Client: The target is Modifier of suppressor tRNAs, possibly just one domain of it: MYDVKRVIEICEEAYEKVEVVDMGNYTKIKTFYTKVCFFDEPCEMVCEYIVGVMESGIVVTRFKDKRMMVFKTIEEFSYWVGA

My starting antibody Fv is: VH: QVQLVQSGAEVKKPGSSVKVSCKASGGLHPRDAISWVRQAPGQGLEWMGWIYLDDGNTNYAQKFQGRVIITADESSNTAYMELNSLKSEDTAVYYCAKTRNNLLLLLLNPNAKLREIWGQGTMVTVSS VL: DIVLTQTPLSLPVSLGDQASISCRSSQSLLSKYGVTLLHWYLQKPGQSPKLLIYKVSNRASGVPDRFSGSGSGTDFTLKISRVEAEDLGVYFCSQNLLYRPRTFGAGTKLELK

This is the structural model for those sequences.
Amino acid sequence: MYDVKRVIEICEEAYEKVEVVDMGNYTKIKTFYTKVCFFDEPCEMVCEYIVGVMESGIVVTRFKDKRMMVFKTIEEFSYWVGA
Amino acid sequence: QVQLVQSGAEVKKPGSSVKVSCKASGGLHPRDAISWVRQAPGQGLEWMGWIYLDDGNTNYAQKFQGRVIITADESSNTAYMELNSLKSEDTAVYYCAKTRNNLLLLLLNPNAKLREIWGQGTMVTVSS
Amino acid sequence: DIVLTQTPLSLPVSLGDQASISCRSSQSLLSKYGVTLLHWYLQKPGQSPKLLIYKVSNRASGVPDRFSGSGSGTDFTLKISRVEAEDLGVYFCSQNLLYRPRTFGAGTKLELK
Repeated sequence: MYDVKRVIEICEEAYEKVEVVDMGNYTKIKTFYTKVCFFDEPCEMVCEYIVGVMESGIVVTRFKDKRMMVFKTIEEFSYWVGA
Repeated sequence: QVQLVQSGAEVKKPGSSVKVSCKASGGLHPRDAISWVRQAPGQGLEWMGWIYLDDGNTNYAQKFQGRVIITADESSNTAYMELNSLKSEDTAVYYCAKTRNNLLLLLLNPNAKLREIWGQGTMVTVSS
Repeated sequence: DIVLTQTPLSLPVSLGDQASISCRSSQSLLSKYGVTLLHWYLQKPGQSPKLLIYKVSNRASGVPDRFSGSGSGTDFTLKISRVEAEDLGVYFCSQNLLYRPRTFGAGTKLELK
């Protein structure tokens, strides 16, 4: 029942913008959100993930530092990423 | 069920340190902030400080500046609060609280909800 | 630091009464983005605090309609239209201005007469 389309939809609900690149065996997802930065000005934050959907769950690797996170269900993923 | 689980009660001597852990079963996210709040017996809530996980910035209440260290380890989904140079007046229940802090989304989206959960508390008793 | 002053500190009630709790801030809580991050918490005996109202007037998930929040600037009010036994405990207001130290009011104990 898990597919990458639902993962992308959840990210789109949680973030202002996402950019998705299909790599075949995995998907690259850039997430964009805004926070208040120095001098109380908004600034854009970008975080890029490599996402694979497998029988064991949703494997998310943060591109910057290769930290891997595994979510056994779509509900766990949705809770983690949600606004 | 998502929850924050804190380490067990501790009894400490004056002058020592305590480090309380707070594990998030739903995970830690860069958009999370972890606050530490204490409550002396029969007293109100006293905010000690917070850490914002996106950039690791900490902010401590002036009363605790220089004595408190708040850290987080995303790989273990655990935040920590260390309080040094303990005194008897530090006897309290120490709470962690996790807030999903996408502040601009909260400000600009009327449907955005504040997501905040609290740990069960950790009793720290400081006595000689 | 922003000081929050709650009144009253103790509020004896009978079940079914309306209750009203005030929180006043030492400075305006209106952010430059036009939003006020003033929150209310309920701590029942022996429990950790739980979020009740956020952003002045928004009920947290599972909070009954009898709870309402209002106010602006420096003056805020929490109302309970009909107090039930499960509402007894200590109510705290809290502010969280962007990147500033978070503070709490001293609490208002809602208790039976």

Where does it sit?

Consultant: Everything I say about structures and binding comes from computation, not measurement. Numbering runs sequentially along each chain; HC and LC mark the antibody's heavy and light chains, and unmarked residues are the target's. The site spans strand residues Tyr33 to Val36, nearby Asp40 and Glu41, and helical patches at Ala14 and Tyr79 to Val81.

Client: Gain, loss or no change from HC Gly26→Ile / LC Lys32→Tyr / LC Tyr33→Val?

Consultant: A predicted loss, with no reliable pose. HC Gly26 only grazes Tyr79 and Trp80, but both LC residues hydrogen-bond to the Asp40 backbone, and LC Lys32 pairs with Glu41. Losing that charge and shortening its neighbour may loosen the light chain's hold.

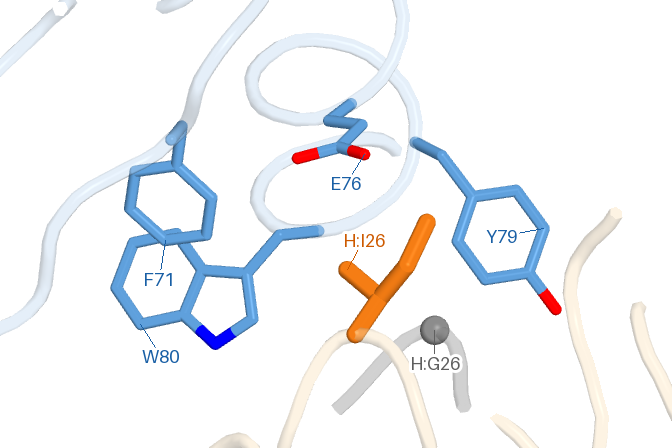
HC Gly26→Ile near Tyr79 and Trp80, with the old side chain gray, the new one orange and target residues blue. The close-ups each come from a single predicted structure, whose polar contacts are dashed; the description keeps to bonds found in a majority of the models.

Client: Does HC Tyr52→His / HC Asp55→Ala strengthen the hold on the target?

Consultant: No, predicted binding gets weaker, and the placement is uncertain. HC Tyr52 has no lasting contact to lose, whereas HC Asp55 forms a salt bridge with Lys35 that alanine cannot, making it the likelier cause.

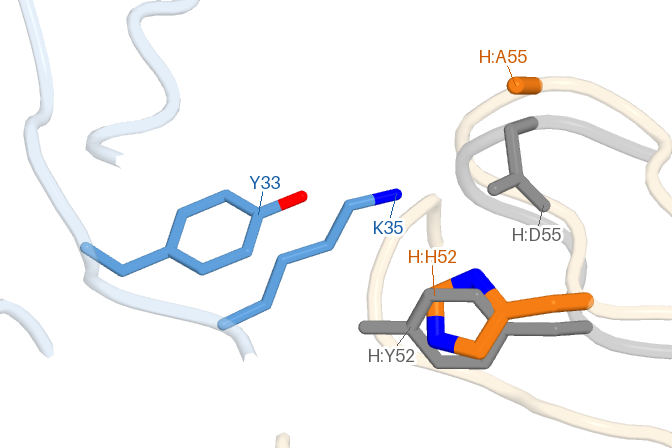
HC Tyr52→His / HC Asp55→Ala beside target Tyr33 and Lys35.

Client: Does HC Arg31→Trp / HC Leu104→Asp / HC Leu105→Tyr enhance affinity over the parent sequence?

Consultant: No, predicted affinity is diminished, and no dependable pose emerges. HC Arg31 hydrogen-bonds to the backbone of Ala14, Val81 and Gly82, a network tryptophan is unlikely to reproduce. HC Leu104 also rests on Thr34 and HC Leu105 brushes Ala14, so the blame may be shared.

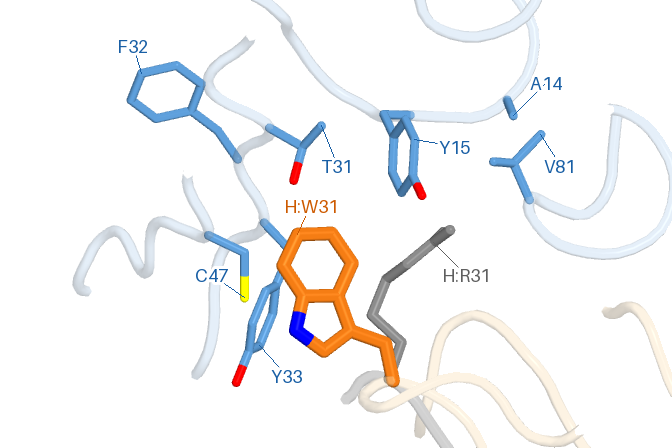
HC Arg31→Trp among target Ala14, Tyr15, Tyr33 and Val81.

Client: Would you keep or drop HC Tyr52→His / LC Leu98→Phe / LC Arg102→Gln?

Consultant: Keep it; predicted binding improves, and this becomes the parent sequence. HC His52 adds a hydrogen bond to Lys35, LC Phe98 covers Val36 as leucine did, and LC 102 has no steady contact either way. HC Asp54 also gains packing against Met45. The histidine bond plausibly helps, though no variant isolates it.

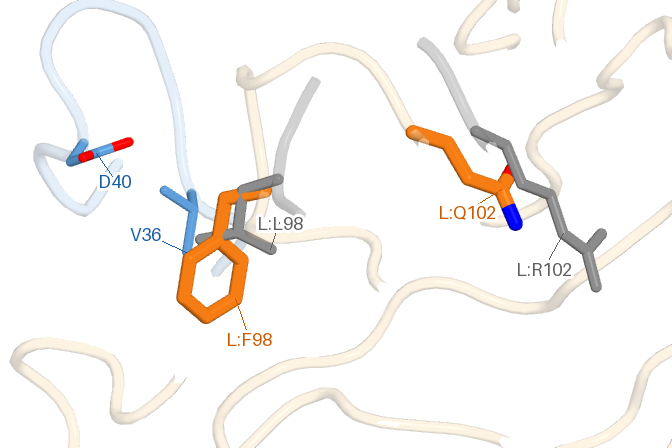
LC Leu98→Phe / LC Arg102→Gln with Val36 and Asp40.

Client: Would HC Asp55→Thr / HC Arg115→Gln bind weaker or stronger?

Consultant: Much weaker, the prediction says, with no trustworthy pose. Threonine removes the charge facing Lys35. Glutamine shortens the CDR-H3 arginine that lies against Tyr79 and bonds to the backbone of Tyr79 and Gly82. Either could matter.

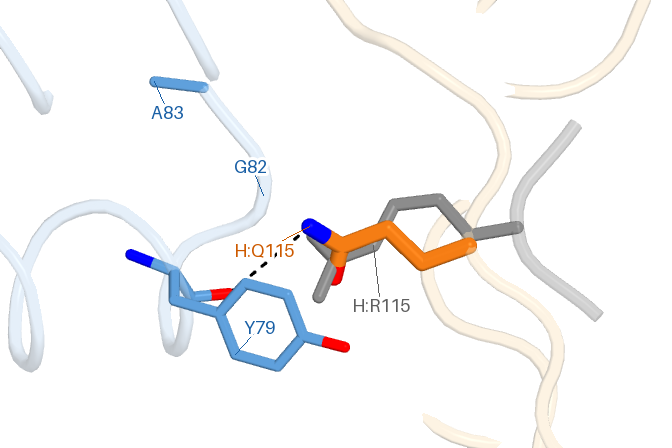
HC Arg115→Gln near Tyr79, Gly82 and Ala83.

Client: Does the antibody bind better with HC Asp54→Glu / HC Arg100→Ser?

Consultant: No, far worse in the model, which cannot place it confidently. HC Asp54 bonds to target Tyr33 and pairs with Lys35; glutamate keeps the charge but may overreach. Serine is probably too short to replace HC Arg100's bonds to the Trp80 and Gly82 backbone.

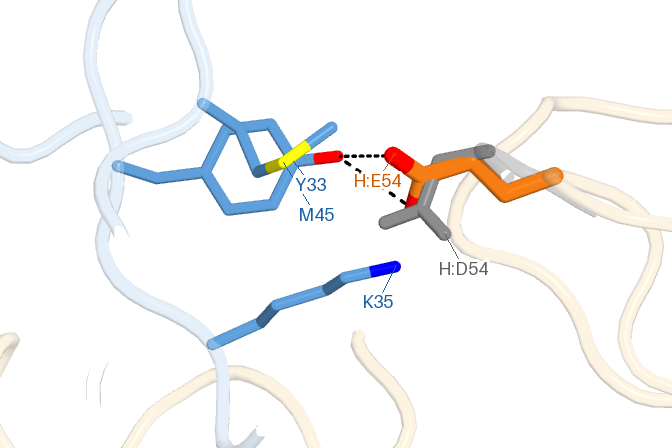
HC Asp54→Glu beside target Tyr33, Lys35 and Met45.

Client: Gain, loss or no change from HC Asp54→Ile / HC Leu103→Trp / HC Arg115→Thr?

Consultant: A large predicted loss, without a settled pose. Isoleucine offers no polar group to target Tyr33 or Lys35, tryptophan adds bulk where HC Leu103 meets Val36, and threonine lacks arginine's reach toward Tyr79. Their effects cannot be separated.

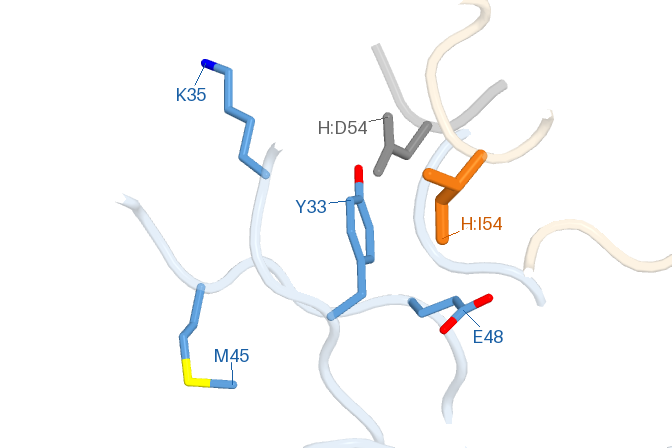
HC Asp54→Ile with target Tyr33, Lys35, Met45 and Glu48.

Client: Does HC Leu104→Tyr / HC Arg115→Asn strengthen the hold?

Consultant: No, computed binding weakens. HC Tyr104 lies against Glu16 just as leucine does in the parent sequence, but HC Asn115 loses the contacts with Tyr79 and Gly82. HC Arg100's bond to Gly82 and HC Leu105's packing on Ala83 go too, suggesting that the long arginine steadies this end of the interface.

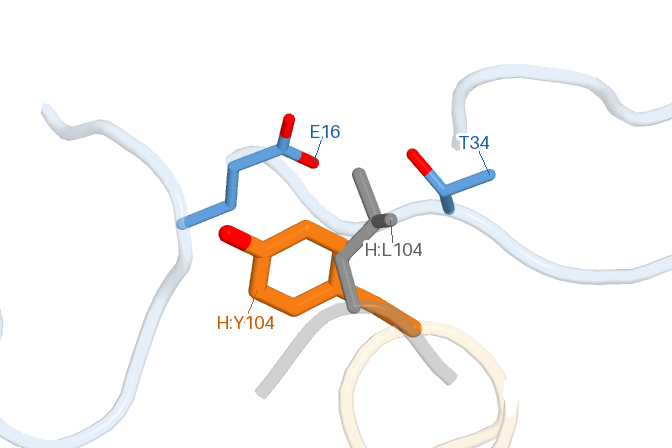
HC Leu104→Tyr near Glu16 and Thr34.

Client: Is affinity enhanced with HC Asp54→Phe / HC Leu103→Asn / HC Arg115→Trp?

Consultant: No, expected affinity is greatly diminished, and the pose is unresolved. Aromatic rings replace the acid facing Lys35 and the arginine at Tyr79, while asparagine replaces a leucine touching Val36. Bulk seems a poor substitute for those charged groups.

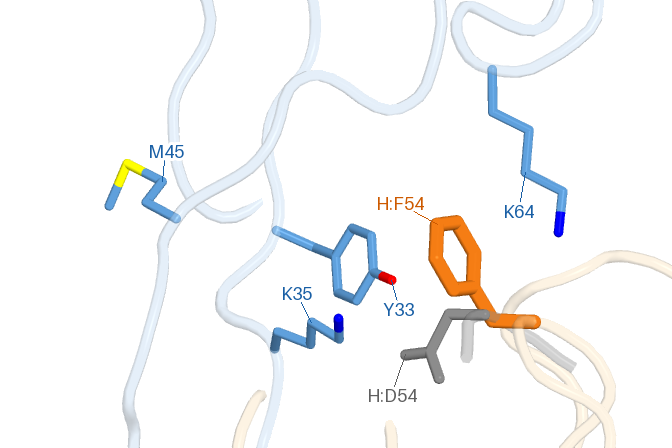
HC Asp54→Phe among target Tyr33, Lys35, Met45 and Lys64.

Client: Keep or drop HC Asn101→Trp / LC Tyr99→Asn?

Consultant: Keep it; modelled binding improves, making this the parent sequence. LC Tyr99 only packed against Val36 and Cys37, whereas asparagine hydrogen-bonds to Asp40 and the Cys37 backbone. HC 101 goes from grazing Lys35 to no steady contact, but its loop rearranges: HC Asn102 pairs backbone to backbone with Val36, HC Leu103 moves from Val36 to target Tyr33, and HC Leu104 from Glu16 to Val36. Better bonding along this strand may explain the gain, and either edit could enable it.

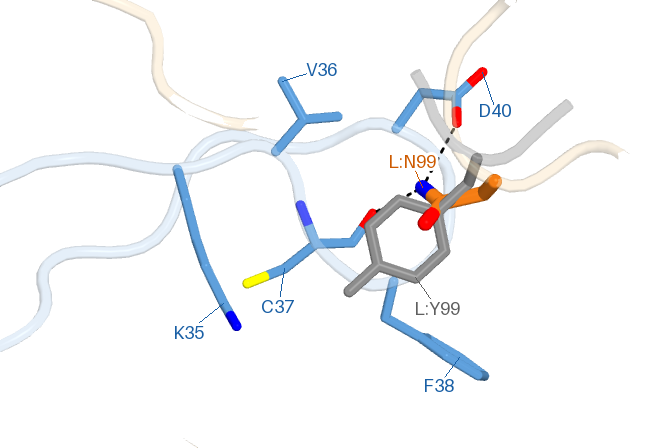
LC Tyr99→Asn beside Val36, Cys37 and Asp40.

Client: Would HC Arg115→Gly / LC Tyr33→Val bind weaker or stronger?

Consultant: Far weaker, by prediction, with no credible pose. Glycine removes the side chain now resting on Tyr79 and Ala83. Valine probably cannot span Val36 and the Asp40 backbone as LC Tyr33 does.

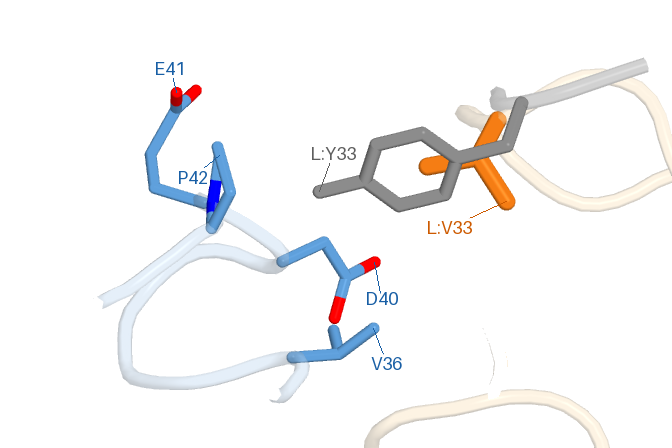
LC Tyr33→Val laid onto the parent sequence's pose, near Val36, Asp40, Glu41 and Pro42.

Client: Is binding better with HC Asn102→Thr / LC Phe98→Arg?

Consultant: No, it is predicted to be much worse, and the placement is unclear. Both positions meet Val36. Arginine brings charge to a nonpolar contact, and branched threonine might disturb the backbone pairing of HC Asn102.

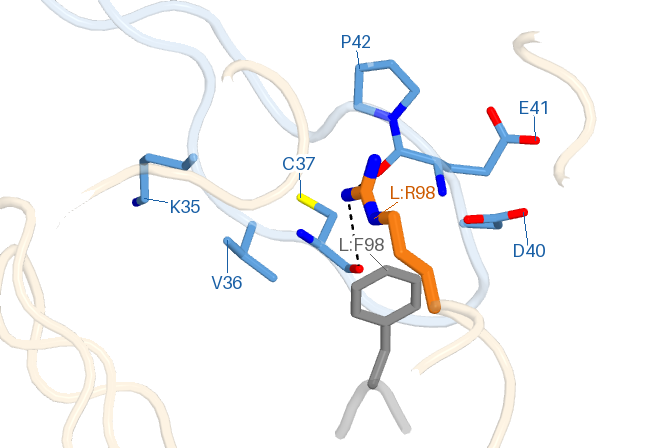
LC Phe98→Arg near Lys35, Val36, Cys37 and Asp40.

Client: Gain, loss or no change from HC Pro30→Trp / HC Arg100→Trp?

Consultant: A large computed loss, with no firm pose. HC Pro30 sits lightly against target Tyr33, Cys47, Tyr49, Arg62 and Trp80, where tryptophan may not fit. The other edit removes the arginine now bonded to the Trp80 and Val81 backbone.

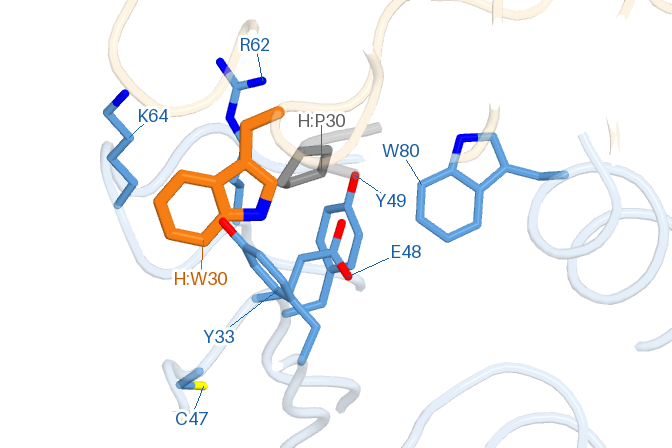
HC Pro30→Trp among target Tyr33, Cys47, Tyr49, Arg62 and Trp80.

Client: Does HC His29→Ile / HC Asn102→Gln / HC Arg115→Leu strengthen the hold?

Consultant: No, predicted binding gets far weaker, and the pose is in doubt. HC His29 lies on Trp80 and hydrogen-bonds to Tyr15; isoleucine could only pack. The other edits alter residues meeting Val36 and Tyr79, so no single cause stands out.

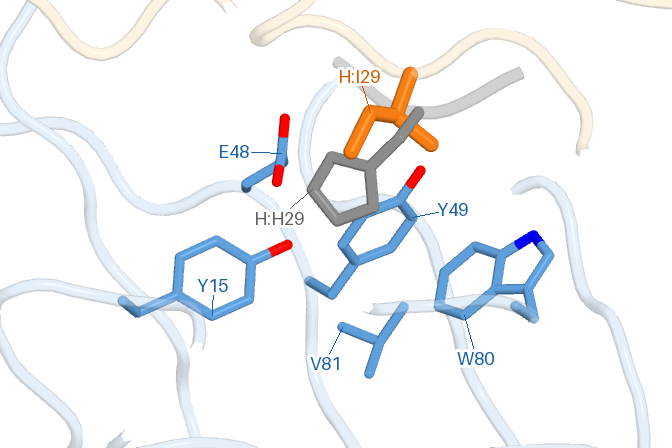
HC His29→Ile near Tyr15, Trp80 and Val81.

Client: Does HC Gly27→Ser / HC Leu103→Asp show enhanced affinity?

Consultant: Yes, predicted affinity is enhanced, and this becomes the parent sequence. HC Ser27 reaches Met69, where glycine only skimmed Trp80. HC Asp103 largely gives up leucine's packing on target Tyr33, which hardly explains a gain. The benefit may be indirect: HC Asn102 adds a bond to the Val36 backbone, HC His29 meets Val81 and HC Leu105 meets Tyr15, although HC Arg31 loses its Val81 bond.

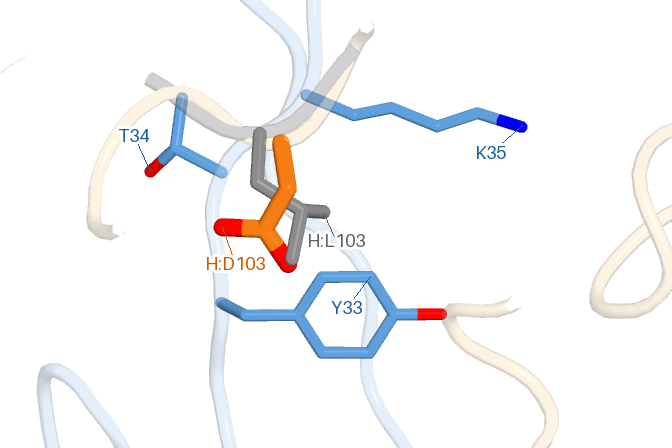
HC Leu103→Asp beside target Tyr33, Thr34 and Lys35.

Client: Would you keep or drop HC Asp55→Glu / HC Arg100→Asn?

Consultant: Drop it; predicted binding suffers badly. HC Glu55 retains the Lys35 salt bridge and adds contact with Met45, but HC Asn100 loses the bonds to Trp80 and Val81. HC His52 also lets go of Lys35, and HC Asn102 of Val36. The missing arginine is a likely cause, though the longer acid could contribute.

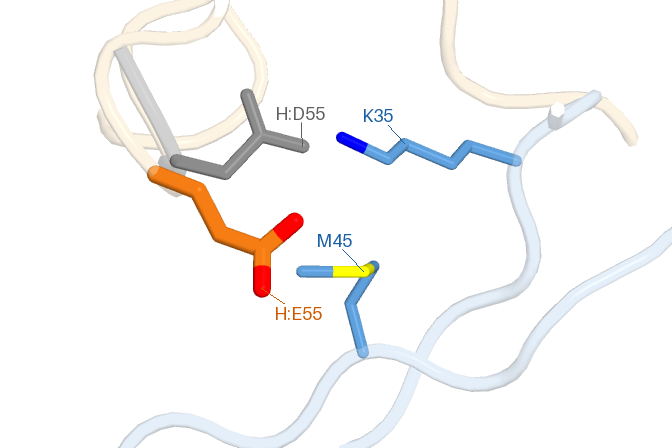
HC Asp55→Glu with Lys35 and Met45.

Client: Which design is best overall?

Consultant: The one carrying HC Gly27→Ser / HC Tyr52→His / HC Asn101→Trp / HC Leu103→Asp / LC Leu98→Phe / LC Tyr99→Asn / LC Arg102→Gln. It has a confidently modelled interface and is predicted to bind far better than the start: VH: QVQLVQSGAEVKKPGSSVKVSCKASGSLHPRDAISWVRQAPGQGLEWMGWIHLDDGNTNYAQKFQGRVIITADESSNTAYMELNSLKSEDTAVYYCAKTRWNDLLLLLNPNAKLREIWGQGTMVTVSS VL: DIVLTQTPLSLPVSLGDQASISCRSSQSLLSKYGVTLLHWYLQKPGQSPKLLIYKVSNRASGVPDRFSGSGSGTDFTLKISRVEAEDLGVYFCSQNLFNRPQTFGAGTKLELK

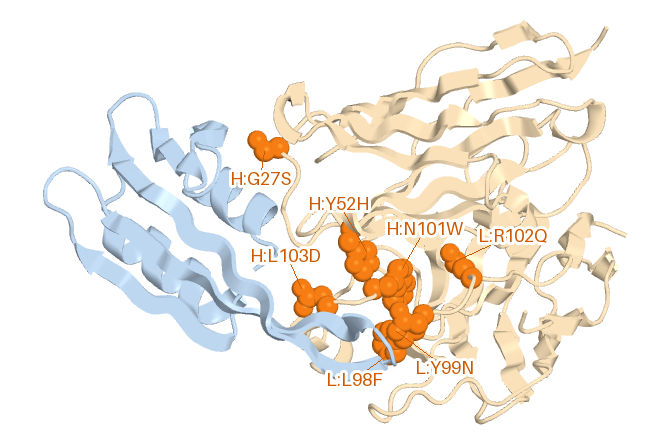
The final complex, target pale blue and antibody pale orange, with side chains that differ from the start as orange spheres.

Client: So what does this target want from a binder?

Consultant: The predictions favor short acids at HC 54 and 55 and histidine at HC 52 around Lys35. Along Thr34 to Cys37, they favor backbone hydrogen bonds from HC Asn102, HC Leu104 and LC Asn99, with LC Phe98 and LC Tyr33 covering nonpolar Val36, and LC Lys32 facing Asp40 and Glu41. At the helical patches, they favor arginines at HC 31, 100 and 115 reaching the target's backbone, with HC His29 between Tyr15 and Trp80.

They disfavor replacing those arginines, neutralizing the acids, shortening LC Tyr33, or putting bulk at HC 30 or charge at LC 98. Because the edits come in groups, each single-position preference remains an inference.